# Side-chain replacements in a minibinder against tRNA-specific adenosine deaminase 2

The target is tRNA-specific adenosine deaminase 2 from the nematode order Rhabditida: MLTGSDLDFFNLCFKLAETAYKAQEVPVGCVIVTNEVVIGTGFNQVNRTKNPTRHAEFVAIAEANEWCTLHNENFIETMKRATFYVNLEPCIMCASALYQLRIKRLIFGAKNPRFGGIYSVVSNADFGHDHEIEITSEIEKDRCISLLRTFYDRENTFAPEEKRKSKKKFQIELVCRRF

The starting design is a three-helix minibinder of 75 residues: GRLKRELAELLQMLYDLYKDDNDEDAEQIKFVISYLKDKIRRAKDDAEARRLFERFARAIRKVLRKIEEDDKANQ

Backbone model:
Amino acid sequence: MLTGSDLDFFNLCFKLAETAYKAQEVPVGCVIVTNEVVIGTGFNQVNRTKNPTRHAEFVAIAEANEWCTLHNENFIETMKRATFYVNLEPCIMCASALYQLRIKRLIFGAKNPRFGGIYSVVSNADFGHDHEIEITSEIEKDRCISLLRTFYDRENTFAPEEKRKSKKKFQIELVCRRF
Amino acid sequence: GRLKRELAELLQMLYDLYKDDNDEDAEQIKFVISYLKDKIRRAKDDAEARRLFERFARAIRKVLRKIEEDDKANQ
């Protein structure tokens, strides 16, 4: 159930997403909260660092780990009580991390139709994690979608592309059919 | 057992198809492959390894299908 504090933390998350947008990154932000305290924040840094693992969630998790060290808190136990706020449905990698960390709650805005690891592309039914996260989705989704759409409209005018993905997809299909 | 080793080798081969690709599509695919490889390595027997592979084969196909659909929509 959403509280006024949840909406405040989500708004901070959205401001982080706007920071990513201004930095020419996919505009995703993440805020991690435990006991009403922000312990980690992040925004997408994939293009700037040329590191595809620098999604907002992993940046925030790293900050939360440092917070736990500085405050003599157990990281794993802290994550079990944490709420994550993300303006975009976590990707497959990030969703798996959240399940493995056994977080308490996830509040997200827009669905992620390309890489969504909670509902949109794959789900826990596909991966079989033995933990359930309390999920609230599509919070302020029009606002979240608008920011993402503006970003992708800008990027699409400069995206010439390749076709080698079909060959790799065929190789994966061959392996999967053998079993 | 033997099946566990064979599946791990096949997954390494698939991973290697993407090892020089650094775009987000490739990173998600590499993650799914790496995750499955790790789960299979920890499987207690070949029956569990086969069940894990079948589960993740469905996940990989879903990922590839959505990427193809999005690429068409952005044409």

The site on the target spans several segments: P52 to H55, C91 to Q100, P113 to H129, and a largely helical stretch from K165 to F179. Together they present a mixture of nonpolar, polar and charged side chains.

All complexes here are modeled, and all outcomes are predicted rather than measured. Each step makes one replacement in the running best, initially the starting design, and is compared with it.

## Step 1: Q28→A

Alanine replaces Q28 in binder helix 2. The starting design cannot be placed reliably on the target, so its residues have no assigned contacts. The variant ranks worse and is set aside. It also lacks a reliable placement, so any role for the lost amide is conjecture.

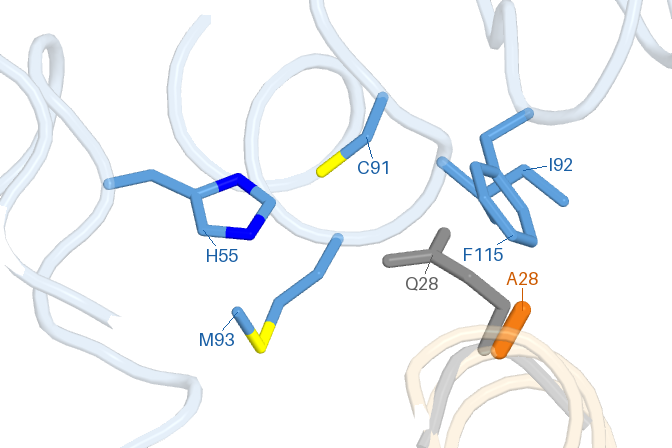
Q28→A near target H55, I92, M93 and F115, with the old side chain gray, the new one orange and target residues blue. These views use one predicted model apiece and draw its polar contacts as dashes; the text goes by what most predictions agree on, which may be fewer bonds.

## Step 2: Y35→T

Farther along helix 2, Y35 gives way to the small, β-branched threonine. The replacement is expected to hurt, and tyrosine stays. No contacts are available to explain this, although losing a broad aromatic surface is a plausible cost.

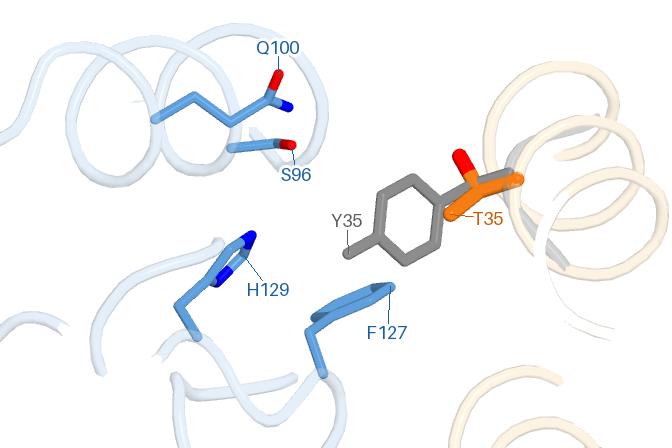
Y35→T with target S96, Q100, F127 and H129.

## Step 3: Q28→L

Binder Q28 now becomes leucine, which is similar in size but nonpolar. This variant is predicted to bind worse and is dropped, its position on the target still uncertain. Since alanine and leucine both fall short, the position may need glutamine's ability to form hydrogen bonds.

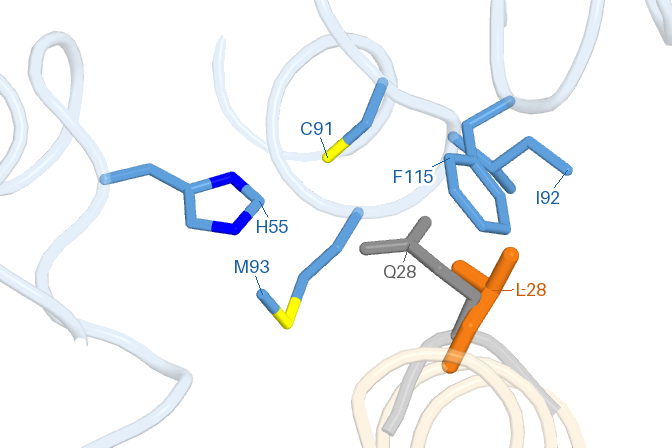
Q28→L beside target C91, I92, M93 and F115.

## Step 4: Q12→I

In binder helix 1, polar Q12 is exchanged for hydrophobic isoleucine. The ranking hardly moves, and no dependable binding mode emerges. The starting design remains the running best.

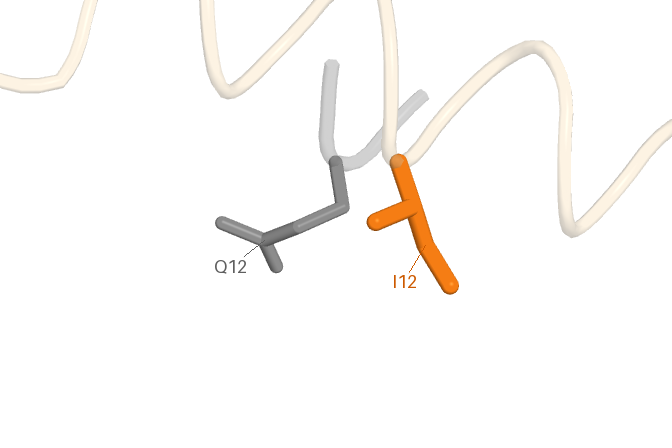
Q12→I, with no target residue close enough to be drawn.

## Step 5: V32→M

Methionine puts a longer, more flexible side chain in place of V32 in helix 2. The replacement is predicted to be tolerated, without benefit, and is not kept. Extra nonpolar reach here does not settle the binder on the target.

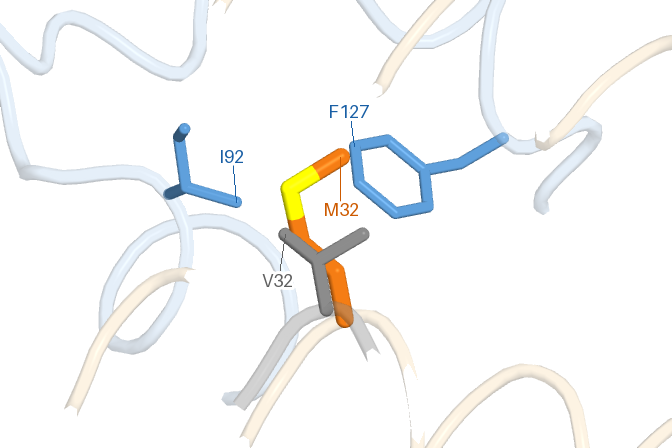
V32→M near target I92 and F127.

## Step 6: R55→S

R55 in binder helix 3 is shortened to serine, removing a positive charge. This is expected to reduce affinity, so arginine is retained. Its length or charge may matter, but the complex is too uncertain to say which.

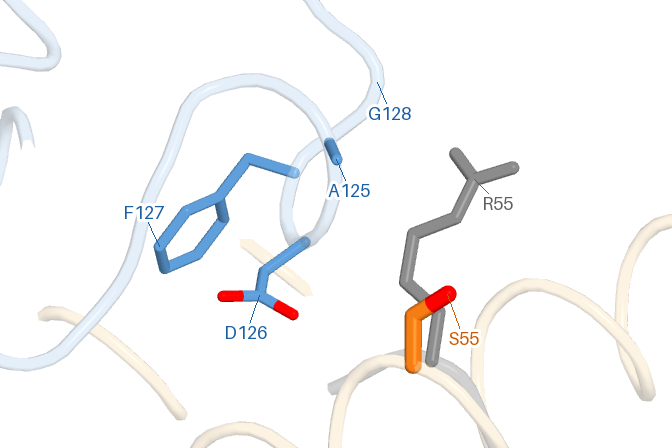
R55→S alongside target A125, D126, F127 and G128.

## Step 7: F53→V

Also in helix 3, aromatic F53 becomes the smaller valine. The variant ranks about level with the running best, which keeps phenylalanine. As neither design docks convincingly, the tie says little about the ring's value in a formed interface.

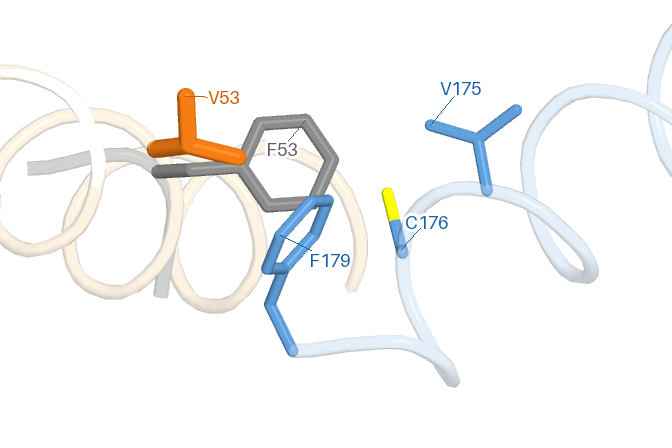
F53→V with target V175, C176 and F179.

## Step 8: L17→H

Histidine introduces a polar ring in place of L17 in binder helix 1. Predicted binding is essentially unchanged, and leucine stays. Again there are no trustworthy contacts to interpret.

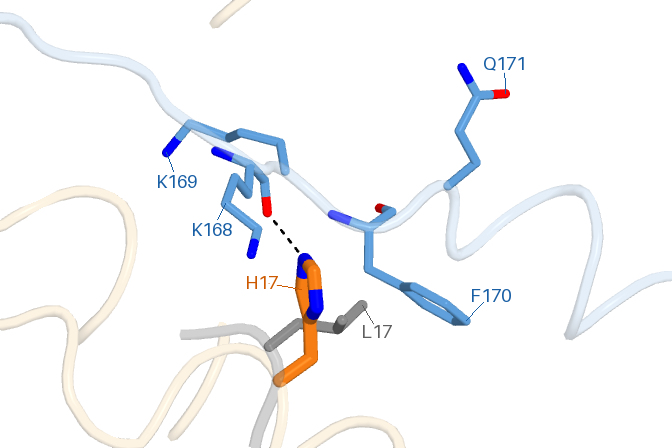
L17→H near target K168, K169, F170 and Q171.

## Step 9: E27→V

Negatively charged E27 in helix 2, which likewise has no assigned partners, becomes valine. The replacement is expected to enhance affinity greatly, and the variant becomes the running best.

The binder now takes a well-defined position, with V27 resting against target P52 and M93. Both are nonpolar, and a glutamate buried against them would shed water without gaining a compensating charge. Valine probably removes that penalty while adding hydrophobic contact.

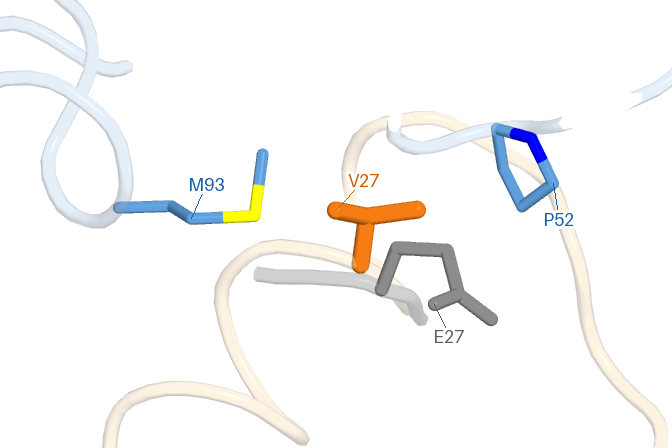
E27→V beside target P52 and M93.

## Step 10: L64→I

Binder L64, in helix 3, lies against target K169 and I172. Exchanging it for its isomer isoleucine is predicted to be damaging, and leucine is retained.

I64 touches the same residues. Elsewhere, binder D71 gains a salt bridge to target K169, while binder L36 loses contact with target F127. Branching closer to the backbone may shift the packing, though the contacts give no clear explanation.

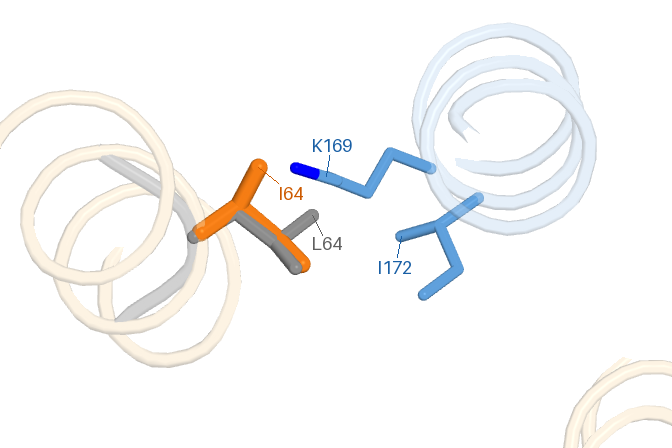
L64→I with target K169 and I172.

## Step 11: R55→W

In the running best, binder R55 lies along target D126 and F127 and hydrogen-bonds to the F127 backbone. With tryptophan in its place, the design ranks far worse and is discarded.

The binder can no longer be positioned reliably. Taken with the serine result, this suggests a need for a long, flexible hydrogen-bond donor: serine is probably too short, and tryptophan too bulky and rigid.

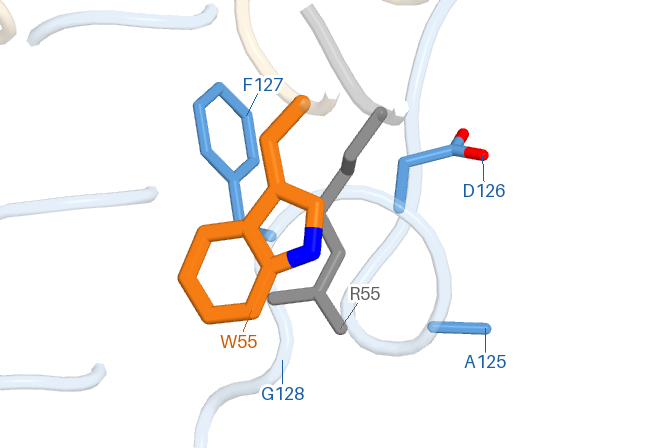
R55→W near target A125, D126, F127 and G128.

## Step 12: D25→P

D25 in binder helix 2 forms salt bridges with target R114 and K165 and touches F115. Proline here is expected to reduce affinity, so aspartate stays.

P25 keeps only the F115 contact. Binder I67 and D71 also lose their contacts with target R114, and binder L36 parts from target F127. The missing carboxylate is a likely cause, perhaps compounded by proline's constraint on the backbone.

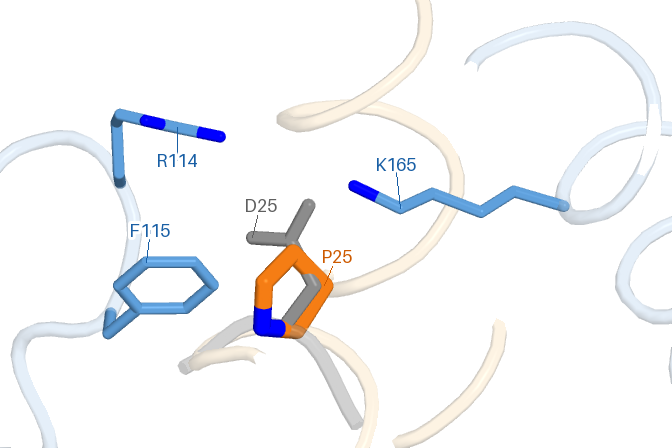
D25→P with target R114, F115 and K165.

## Step 13: V27→N

Binder V27, seated against target P52 and M93, becomes asparagine, which is comparable in size but polar. The variant is predicted to bind far worse, and valine is retained.

The defined binding mode disappears. Because neutral asparagine shares this behavior with the original glutamate, removing the charge appears insufficient. The patch seems to require a nonpolar partner.

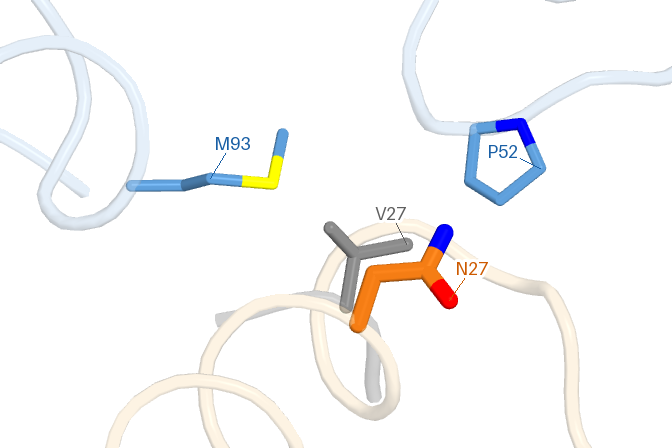
V27→N beside target P52 and M93.

## Step 14: D70→T

D70, near the end of binder helix 3, touches target R114 without forming a salt bridge. Its replacement by threonine is predicted to be advantageous and joins V27 in the running best.

T70 contacts both P113 and R114 of the target and hydrogen-bonds to R114, although binder L36 loses touch with target F127. Threonine offers a methyl group and a hydroxyl, a pairing that probably suits the neighboring proline and arginine.

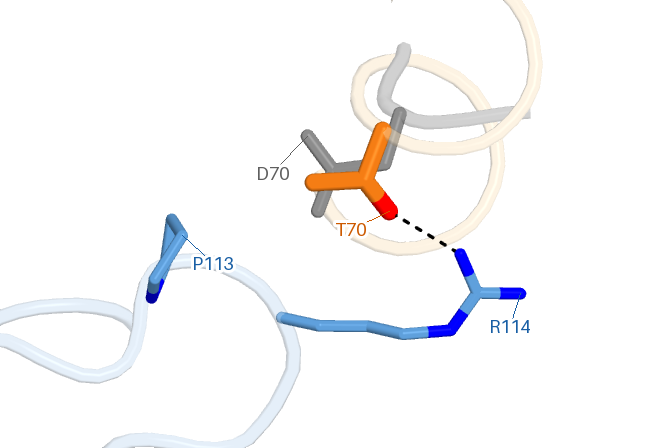
D70→T with target P113 and R114.

## Step 15: D25→E

In the updated running best, binder D25 forms a salt bridge with target R114 and touches F115. Glutamate preserves the charge and adds one methylene group. The variant ranks worse and is not carried forward.

E25 bridges to both R114 and K165 and still meets F115. Binder V63 gains contact with target I92, and binder I67 shifts from target R114 to F115. These contacts do not account for the decline. Considered with proline, the result suggests that aspartate's short reach matters along with its charge.

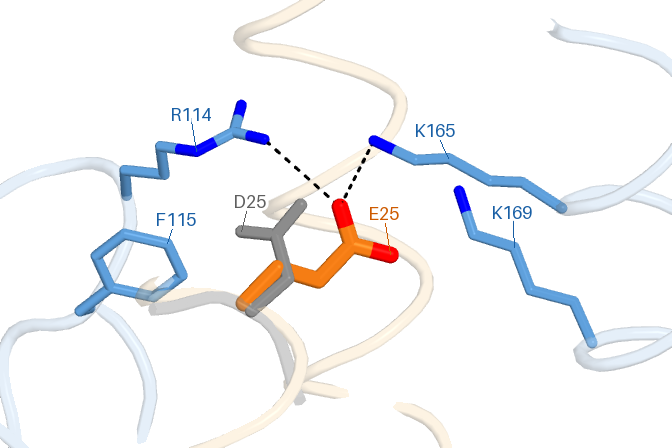
D25→E near target R114, F115, K165 and K169.

## Step 16: Y35→F

Binder Y35 rests against target F127 and H129 and hydrogen-bonds to H129. Phenylalanine removes just its hydroxyl. The replacement is predicted to be tolerated but offers no gain, so the running best stands.

F35 keeps both packing contacts without the hydrogen bond. Since threonine ranks worse in the starting design, the aromatic ring seems to be the useful feature.

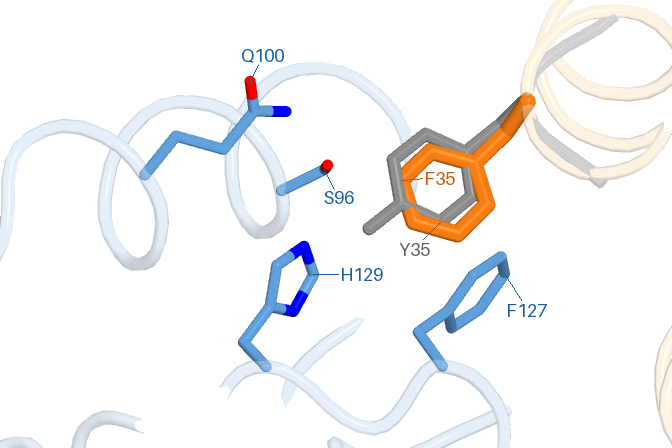
Y35→F alongside target S96, Q100, F127 and H129.

## Step 17: D23→L

D23, in the loop between binder helices 1 and 2, forms a salt bridge with target K165. Leucine at this position is expected to hurt, and aspartate is kept.

L23 finds no consistent partner. Binder Q28 also loses its packing against target I92, while binder I67 gains contact with target F115. The likely cost is a charge pair given up with no hydrophobic contact for leucine in return.

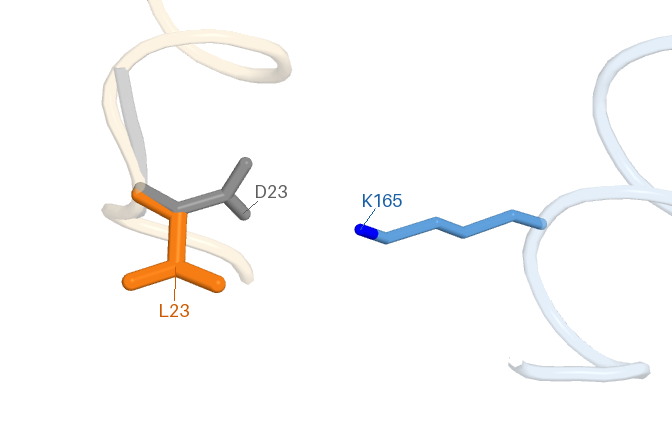
D23→L with target K165.

## Step 18: A59→V

A59 in binder helix 3 only grazes target V122 and D126. Valine enlarges it by two methyl groups. The variant is predicted to bind better and becomes the running best.

V59 fits against target D126 and F127, and binder R55 gains a hydrogen bond to the D126 backbone, while binder V32 loses contact with target I92. The larger side chain probably fills space that alanine leaves open.

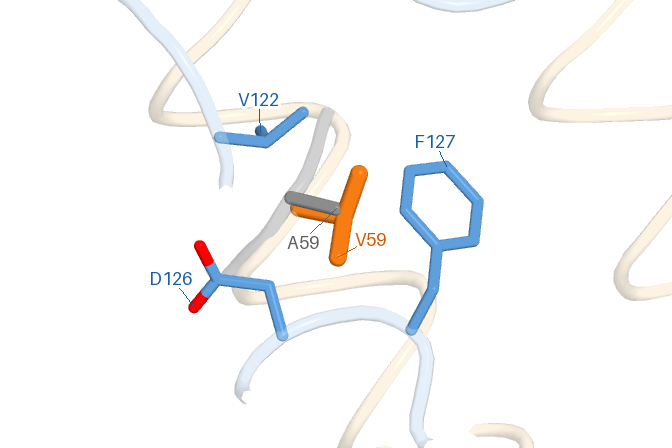
A59→V near target V122, D126 and F127.

## The design with E27→V, A59→V and D70→T

The best design of the series has this sequence: GRLKRELAELLQMLYDLYKDDNDEDAVQIKFVISYLKDKIRRAKDDAEARRLFERFARVIRKVLRKIEETDKANQ

It ranks far better than the start, and its interface is modeled with confidence. Of its replacements, E27→V brings the largest predicted gain.

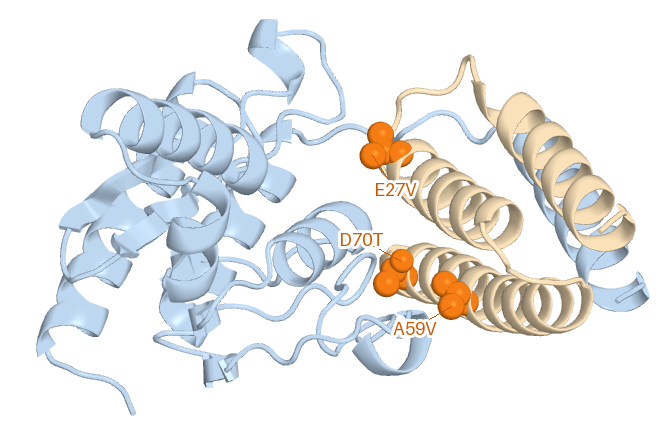
The whole complex, with the target pale blue, the binder pale orange and the side chains from E27→V, A59→V and D70→T as orange spheres.

## What the target wants from a binder

The predictions favor compact nonpolar side chains at binder position 27, against target P52 and M93, and at position 59, against target D126 and F127. Beside that second patch, they favor arginine at binder position 55 to reach the target backbone, and an aromatic ring at 35. Leucine is preferred to isoleucine at 64, facing target K169 and I172.

Among the binder's polar residues, the models favor aspartates at 23 and 25, opposite target K165 and R114, and threonine at 70, beside target P113 and R114. They also favor glutamine at 28, which in the final complex hydrogen-bonds to the backbone of target I92 and M93.

The choices predicted to be most damaging are a polar or acidic residue at binder position 27 and tryptophan at 55. The predictions also argue against shortening R55, removing the amide at 28 or the ring at 35, and giving up either aspartate, even for glutamate at 25.